# Refining a nanobody against a Rosenbergiella DUF3850 protein

The starting design was a 122-residue nanobody directed at a DUF3850 domain-containing protein from Rosenbergiella.

Target sequence: MAVIHELKINPEYFVEVKDGRKKAELRKADREFLRGDYLLLREWNGYRFDRQLPVKVTHILPVRDFIPGGDDWVIMSFRMVTLDDISEIISAKVNDAGESL

Starting nanobody: EVQLQASGGGFVQPGGSLRLSCAASGAIRNPFLHGWFRQAPGKEREFVSAITTGGGGLHYYADSVKGRFTISRDNSKNTVYLQMNSLRAEDTATYYCAWTPYDSRGRLLDYWGQGTQVTVSS

The predicted pose of the binder on its target:
Amino acid sequence: MAVIHELKINPEYFVEVKDGRKKAELRKADREFLRGDYLLLREWNGYRFDRQLPVKVTHILPVRDFIPGGDDWVIMSFRMVTLDDISEIISAKVNDAGESL
Amino acid sequence: EVQLQASGGGFVQPGGSLRLSCAASGAIRNPFLHGWFRQAPGKEREFVSAITTGGGGLHYYADSVKGRFTISRDNSKNTVYLQMNSLRAEDTATYYCAWTPYDSRGRLLDYWGQGTQVTVSS
């Protein structure tokens, strides 16, 4: 079952994700991140949260495989949430409640 | 316990407009997505529109309604609206609102309102 993870993001990087130029995040894996999970990127300006943007994780690269000292770090590739993703989320929950399809 | 009350359906001629409302009540934590889905008799449920929570919320529309429907949210009333303009016969369906919050572990939860009927016919 896919989950959603809240992540703070700097306004400069938020804009880059929103505009489609930034498609990856380097993060300390303080929880289990999985392919297919969602990230809710919450714009933090140092005083308060502002905008939010959901993205779907498409790939996870463990940093330790490439860099000494990277044991706790991952690079997550992601894409913007689509209409199909939204429909799938709702459909999957209906199926989990014992309804068809 | 979250409860959703959908309203605003009715009978309208082609080209007309309706405004659907979906009010959420109860303990609401970590809201993520409010959405509208519809189901016509003999058809599968289909996505209509959704809005994310938080400042500057993003709006999503099915291609079939884009430009004709507008989703909005009133945070003070915890209510989501679907303004439906230029209605067509193929928009006839039962419209359901959904609320998808998440728990402390990030698991997506799903609450559905009762459907409200929209009928577009001459």

Residues are numbered sequentially along each chain, without an antibody numbering scheme. Every structure and outcome here was predicted, and no binding was measured.

The nanobody's framework residues F37, F47, Y60 and W112 lay against a hydrophobic target helix bearing L83, I86 and I90. Its CDR loops reached the neighboring strands: F32 rested on target I4 and P54, T53 hydrogen-bonded to target Q52, and Y102 and G106 bonded to target E6 and I4, respectively. Each mutant was built from, and compared with, the working design, meaning the best one so far.

## H to M at position 34, T to V at 100, D to N at 110

This mutant came out ahead in the prediction and became the working design. In CDR3, T100 had only grazed target I89 and I90, whereas valine, similar in shape but nonpolar, packed against both. D110 had rested on target K93; the neutral asparagine instead hydrogen-bonded to the backbone of target I89. Position 34 in CDR1 had no stable contact either way. The CDR3 changes plausibly suited the helix, but no single substitution could be credited.

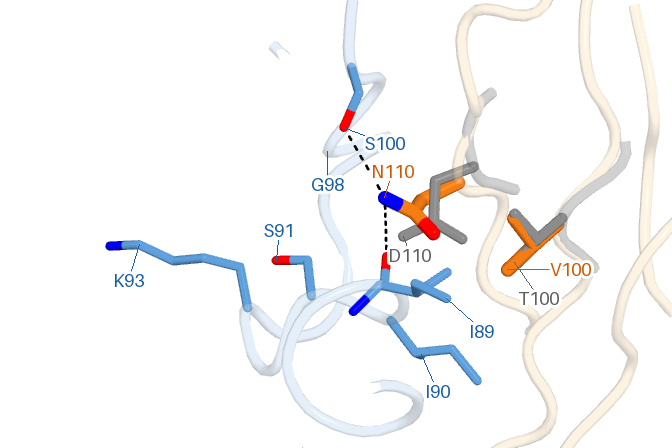
D to N at 110 and T to V at 100 near target I89, I90 and K93, with old side chains gray, new ones orange and target residues blue. In every panel, a dashed line is a polar contact in that particular model; some don't hold up in repeat predictions, and the text doesn't count them.

## G to A at position 57

The prediction put alanine ahead, and it was carried forward. Neither residue at this CDR2 position held a contact with the target, although N110 gained one with target A92. Alanine may have stiffened the loop, but the contacts did not explain the gain.

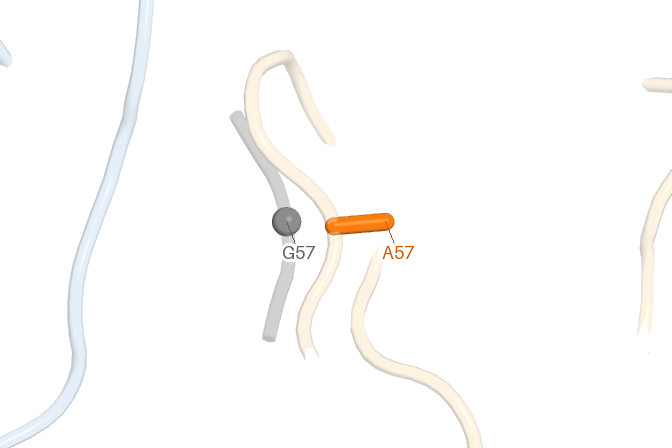
G to A at 57, with no target residue close enough to draw.

## L to A at position 33

This mutant finished about level and was not kept. Leucine in CDR1 had packed against target I86, I89 and I90, and alanine gave up all of that. Meanwhile, binder F32 reached target I86, and Y60 bonded to the backbone of target V81, which may have compensated.

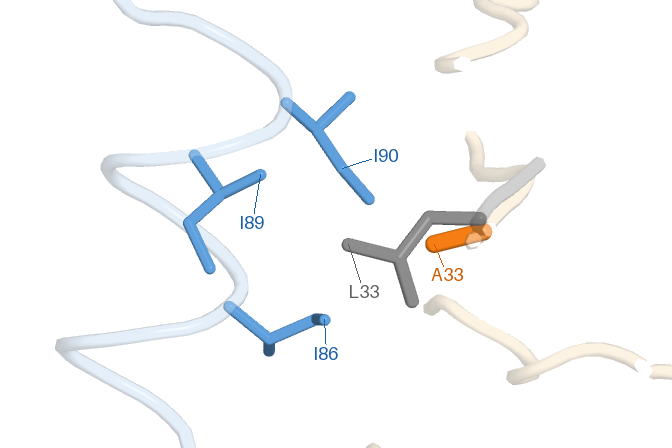
L to A at 33 beside target I86, I89 and I90.

## N to T at position 110

The prediction barely moved, so asparagine stayed. Threonine preserved the hydrogen bonds to the backbone of target I89 and I90, while packing on target I90 instead of A92. Either small, neutral hydrogen-bond donor seemed able to do this job.

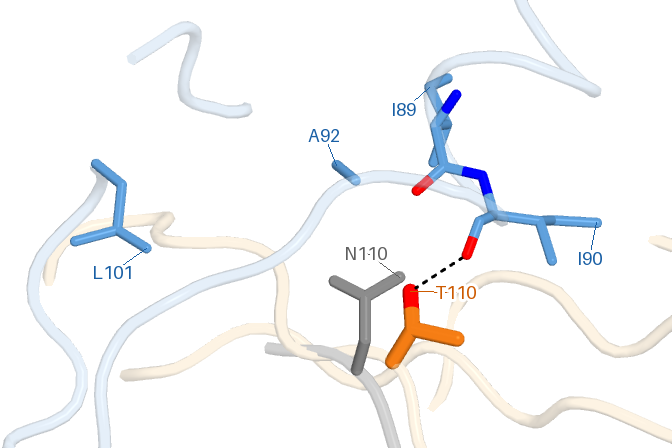
N to T at 110 near target I89, I90 and A92.

## G to Y at position 55

Tyrosine came out neither ahead nor behind and was set aside. Glycine in CDR2 had formed a backbone hydrogen bond with target Q52. The ring leaned on target D50 instead, and binder T53 also lost its bond to Q52, apparently an even trade.

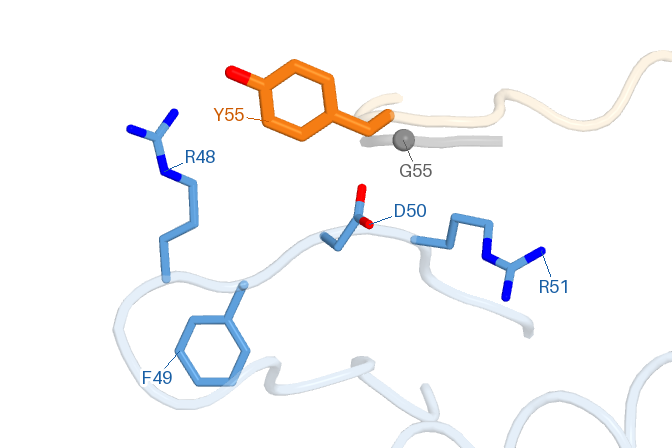
G to Y at 55 near target D50 and R51.

## L to T at position 33, V to P at 100, Y to W at 102

Together these fell far behind in the prediction. The smaller, more polar T33 kept only target I90, while P100 retained valine's partners. W102 still covered target I4 and E6 but lost target L40 and the hydrogen bond to E6. Framework F37 also left the helix, suggesting a wider disturbance that could not be traced to one substitution.

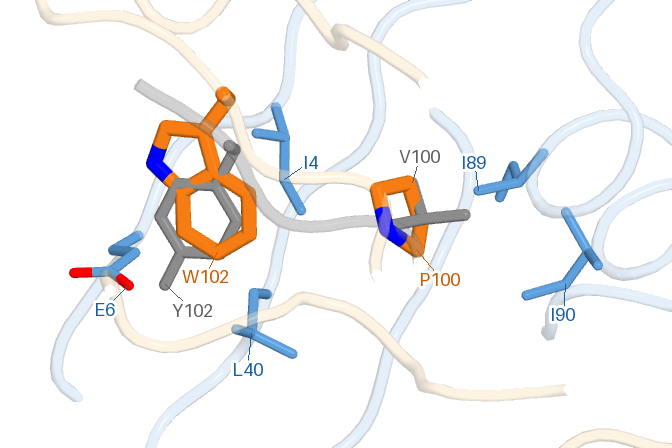
Y to W at 102 and V to P at 100 with target I4, E6, L40, I89 and I90.

## Y to K at position 102

Lysine roughly tied with tyrosine, which was retained. It lost the packing on target L40, but still lay along target I4 and E6 and replaced the hydrogen bond to E6 with a salt bridge. Pairing with the acid may have offset the missing ring.

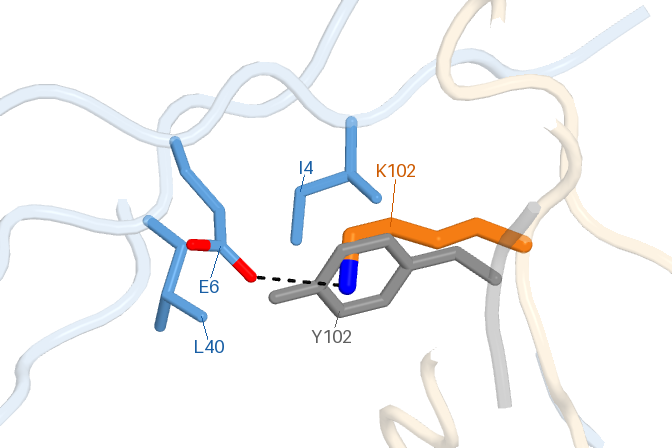
Y to K at 102 beside target I4, E6 and L40.

## F to Y at position 32, R to E at 105, G to F at 106

The prediction left this mutant far behind. Y32 kept target I4, L40 and P54 but lost I89, and position 105 only brushed target V3 with either charge. F106 gave up glycine's backbone hydrogen bond to target I4 for glancing contacts, and binder F37 lost the helix. A bulky residue at 106 may have disrupted the backbone pairing, though it was not tested alone.

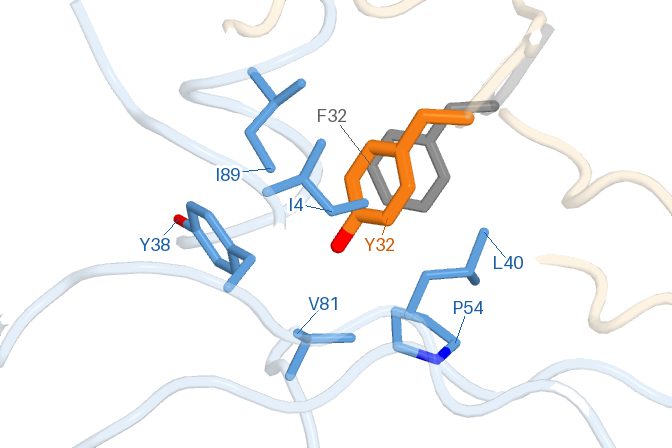
F to Y at 32 among target I4, Y38, L40, P54 and I89.

## F to Y at position 32, Y to H at 102, Y to R at 111

This combination came out far behind the working design. Y32 again lost target I89, perhaps because its hydroxyl suited the nonpolar surroundings poorly. H102 touched target E6, L40 and R42, but lacked tyrosine's hydrogen bond and its contact with target I4. Position 111 in CDR3 had no lasting contact before or after, while binder L33 and F37 lost helix packing.

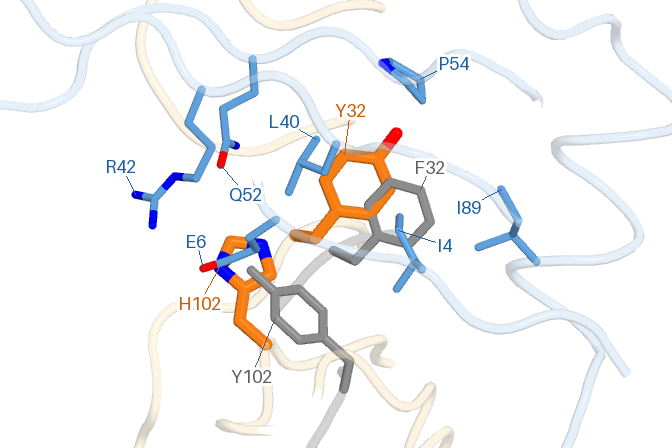
F to Y at 32 and Y to H at 102 near target I4, E6, L40, R42 and P54.

## L to F at position 33, Y to K at 102, R to N at 105

A large predicted setback followed. F33 touched the same target isoleucines as leucine, K102 kept only a salt bridge to target E6, and N105 lost arginine's faint contact with target V3. Binder N110 lost its bond to target I90. Since lysine alone had been tolerated, the other substitutions or the combination were likelier causes, with crowding by F33 one possibility.

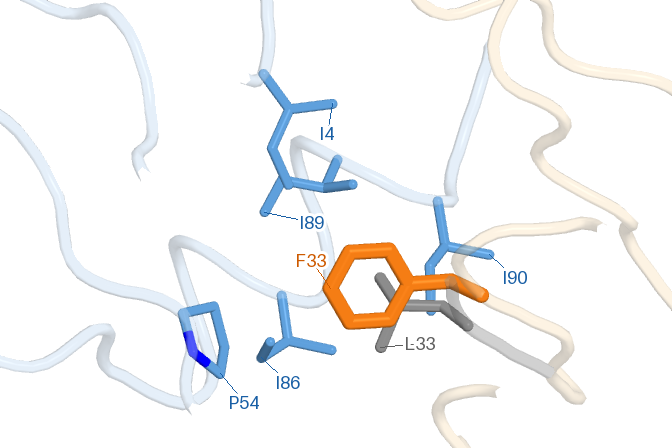
L to F at 33 near target I86, I89 and I90.

## N to S at position 30, L to P at 33, L to I at 58

These substitutions landed far behind in the prediction. In CDR1, S30 lost a marginal contact with target E6, and P33 held only target I86. In CDR2, leucine had packed on target L53 and P54, but I58 merely skimmed L53. Hydrophobic packing thinned in both loops, and proline may also have distorted the backbone.

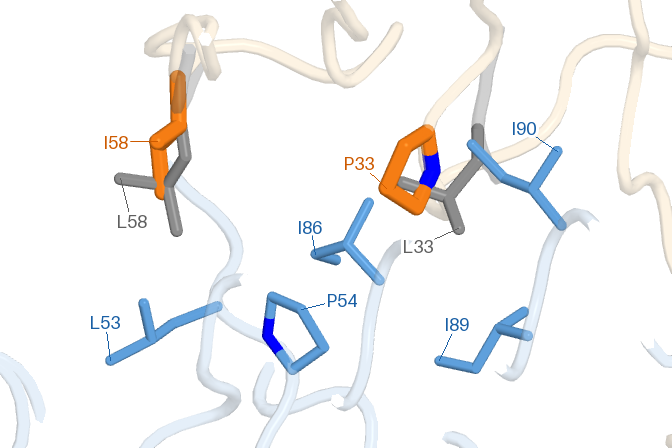
L to P at 33 and L to I at 58 with target L53, P54, I86, I89 and I90.

## G to S at position 56

Serine came out behind. It packed on target R51, which glycine had only grazed, but binder T53 and G55 lost their hydrogen bonds to target Q52. Tyrosine at 55 had shed those bonds without penalty, so they were an incomplete explanation; this CDR2 turn may have needed glycine's flexibility.

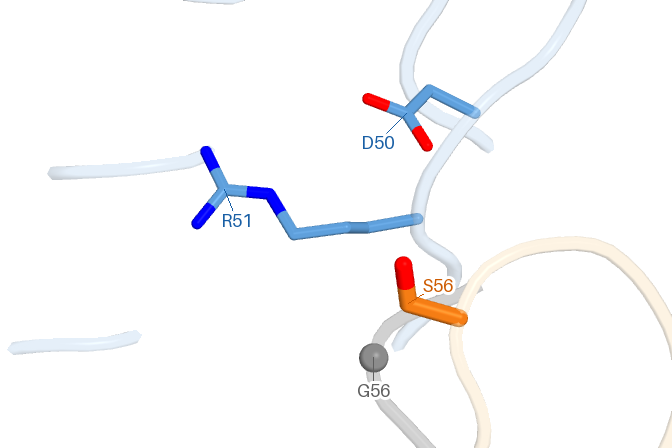
G to S at 56 next to target D50 and R51.

## L to I at position 58, Y to W at 102, Y to V at 111

The mutant trailed the working design in the prediction. I58 kept target L53 but lost P54. W102 matched tyrosine's packing without its hydrogen bond to target E6, and V111, like the tyrosine it replaced, had no settled contact. Binder L33 and F37 also lost helix contacts, so several losses may have added up.

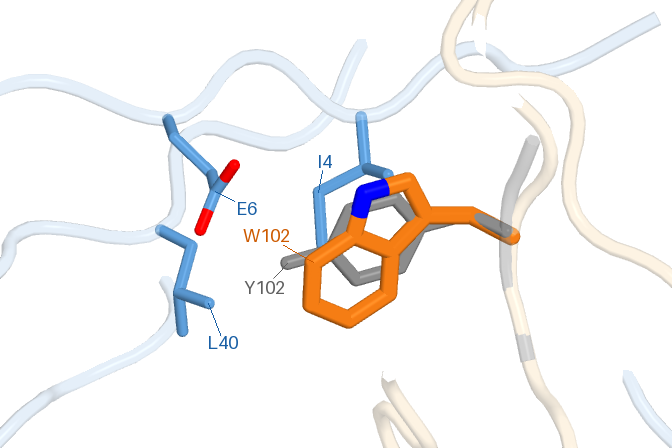
Y to W at 102 beside target I4, E6 and L40.

## L to V at position 33

Valine came out ahead and entered the working design. It kept target I86 and I90 while releasing I89. Binder Y60 gained packing on target T82 and L83 and a hydrogen bond to the backbone of V81. Alanine had allowed a similar shift, so valine may have been small enough to let the framework settle, yet large enough to keep touching the helix.

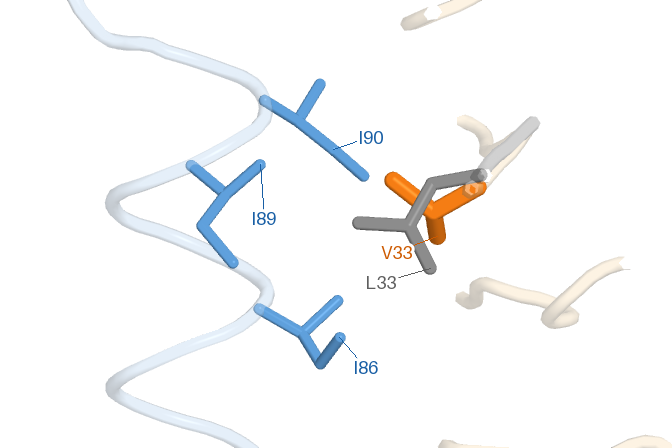
L to V at 33 beside target I86, I89 and I90.

## V to L at position 100

The prediction placed leucine behind valine. Both packed on target I89 and I90, but binder N110 lost its bonds to their backbone, and F37 lost target S87. The longer side chain probably held the helix slightly away from its other partners.

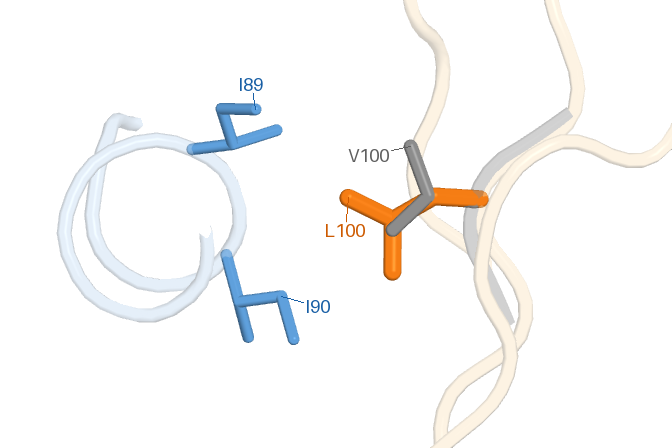
V to L at 100 against target I89 and I90.

## A to Q at position 98, Y to W at 102, L to Y at 108

This CDR3 mutant dropped far behind. Q98 packed on target I90 and bonded to its backbone, where alanine had hardly reached, and Y108 added target A2 to leucine's contacts with I4 and I89. However, W102 lacked the bond to target E6, binder N110 lost its bond to target I89, and F37 and F47 lost target S87. The added bulk may have displaced established contacts.

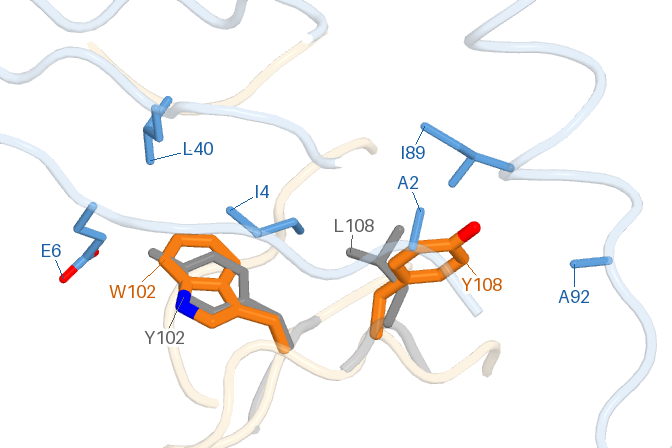
L to Y at 108 and Y to W at 102 near target A2, I4, E6, L40 and I89.

## P to V at position 31, T to G at 53, L to P at 108

The prediction put this mutant ahead, making it the working design. V31 in CDR1 lightly touched target Q52, where proline had no stable contact. G53 kept threonine's backbone bond to Q52, which needed no side chain. P108 held target I89 and exchanged I4 for M1, while binder F32 gained target Y38. Altered loop flexibility may have helped, but the individual contributions were unresolved.

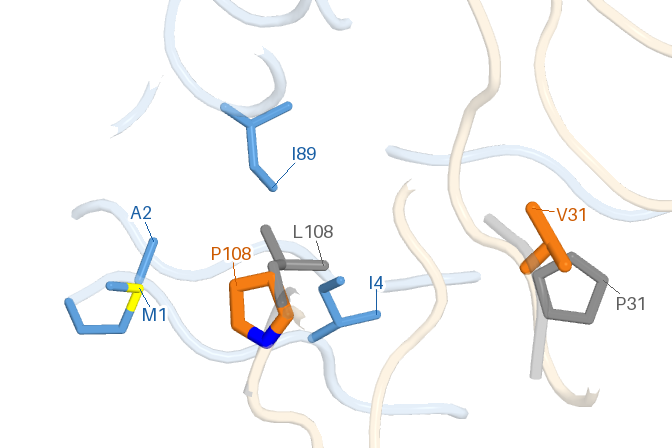
L to P at 108 and P to V at 31, with target M1, A2, I4 and I89.

## G to A at position 35, Y to K at 102, G to A at 106

This set came out far behind. Position 35 in CDR1 only grazed target I90 in either form, and K102 formed its salt bridge to target E6 but lost I4. A106 lost the backbone bond to target I4, and binder P108 lost target M1 and I89. As with phenylalanine, replacing G106 may have unseated CDR3, though the cause was not isolated.

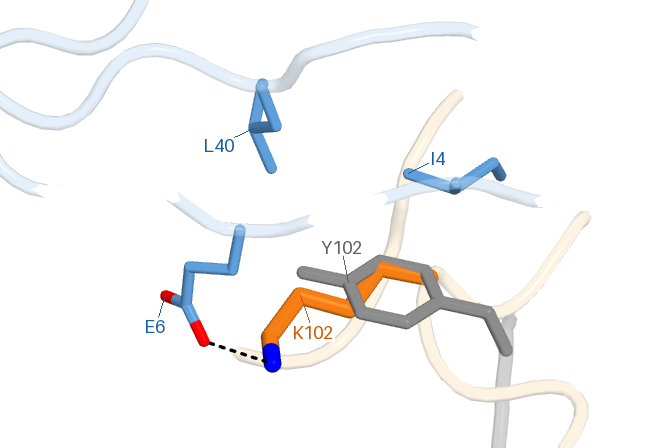
Y to K at 102 near target I4, E6 and L40.

## The resulting design

The best design overall carried V31, V33, M34, G53, A57, V100, P108 and N110. It came out far ahead of the start, with a confidently predicted interface.

Final nanobody: EVQLQASGGGFVQPGGSLRLSCAASGAIRNVFVMGWFRQAPGKEREFVSAITGGGGALHYYADSVKGRFTISRDNSKNTVYLQMNSLRAEDTATYYCAWVPYDSRGRPLNYWGQGTQVTVSS

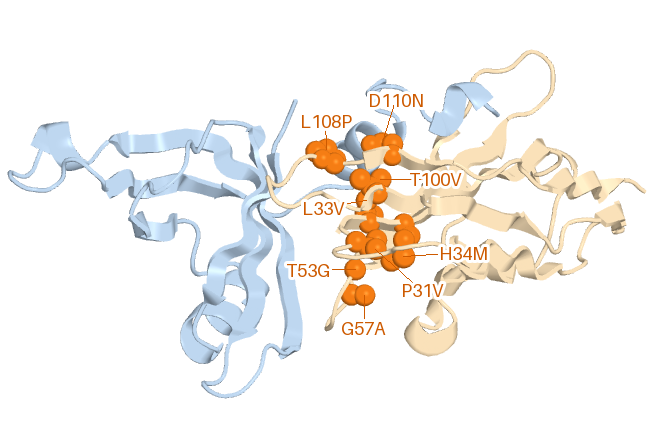
The final complex, with the target pale blue, the nanobody pale orange and side chains that differ from the start as orange spheres.

## What this target wants from a binder

The predictions favored hydrophobic cover on target L83, I86, I89 and I90, with aromatic binder residues F37, F47, Y60 and W112 around compact valines at 33 and 100. A neutral donor at binder position 110, asparagine or threonine, suited the helix backbone. Every mutant that lost the contact between F37 and target S87 fell behind.

On the strands, the predictions favored binder F32 over target I4, Y38 and P54, and L58 against target L53 and P54. Position 102 did best with a partner for target E6, either tyrosine or lysine. Glycine at 106 preserved the backbone bond to target I4.

The clearest substitutions to avoid were leucine at 100 and serine at 56, each predicted to be worse on its own. Tyrosine at 32, isoleucine at 58, tryptophan at 102 and replacements for G106 appeared only in losing combinations, so the case against them was less direct.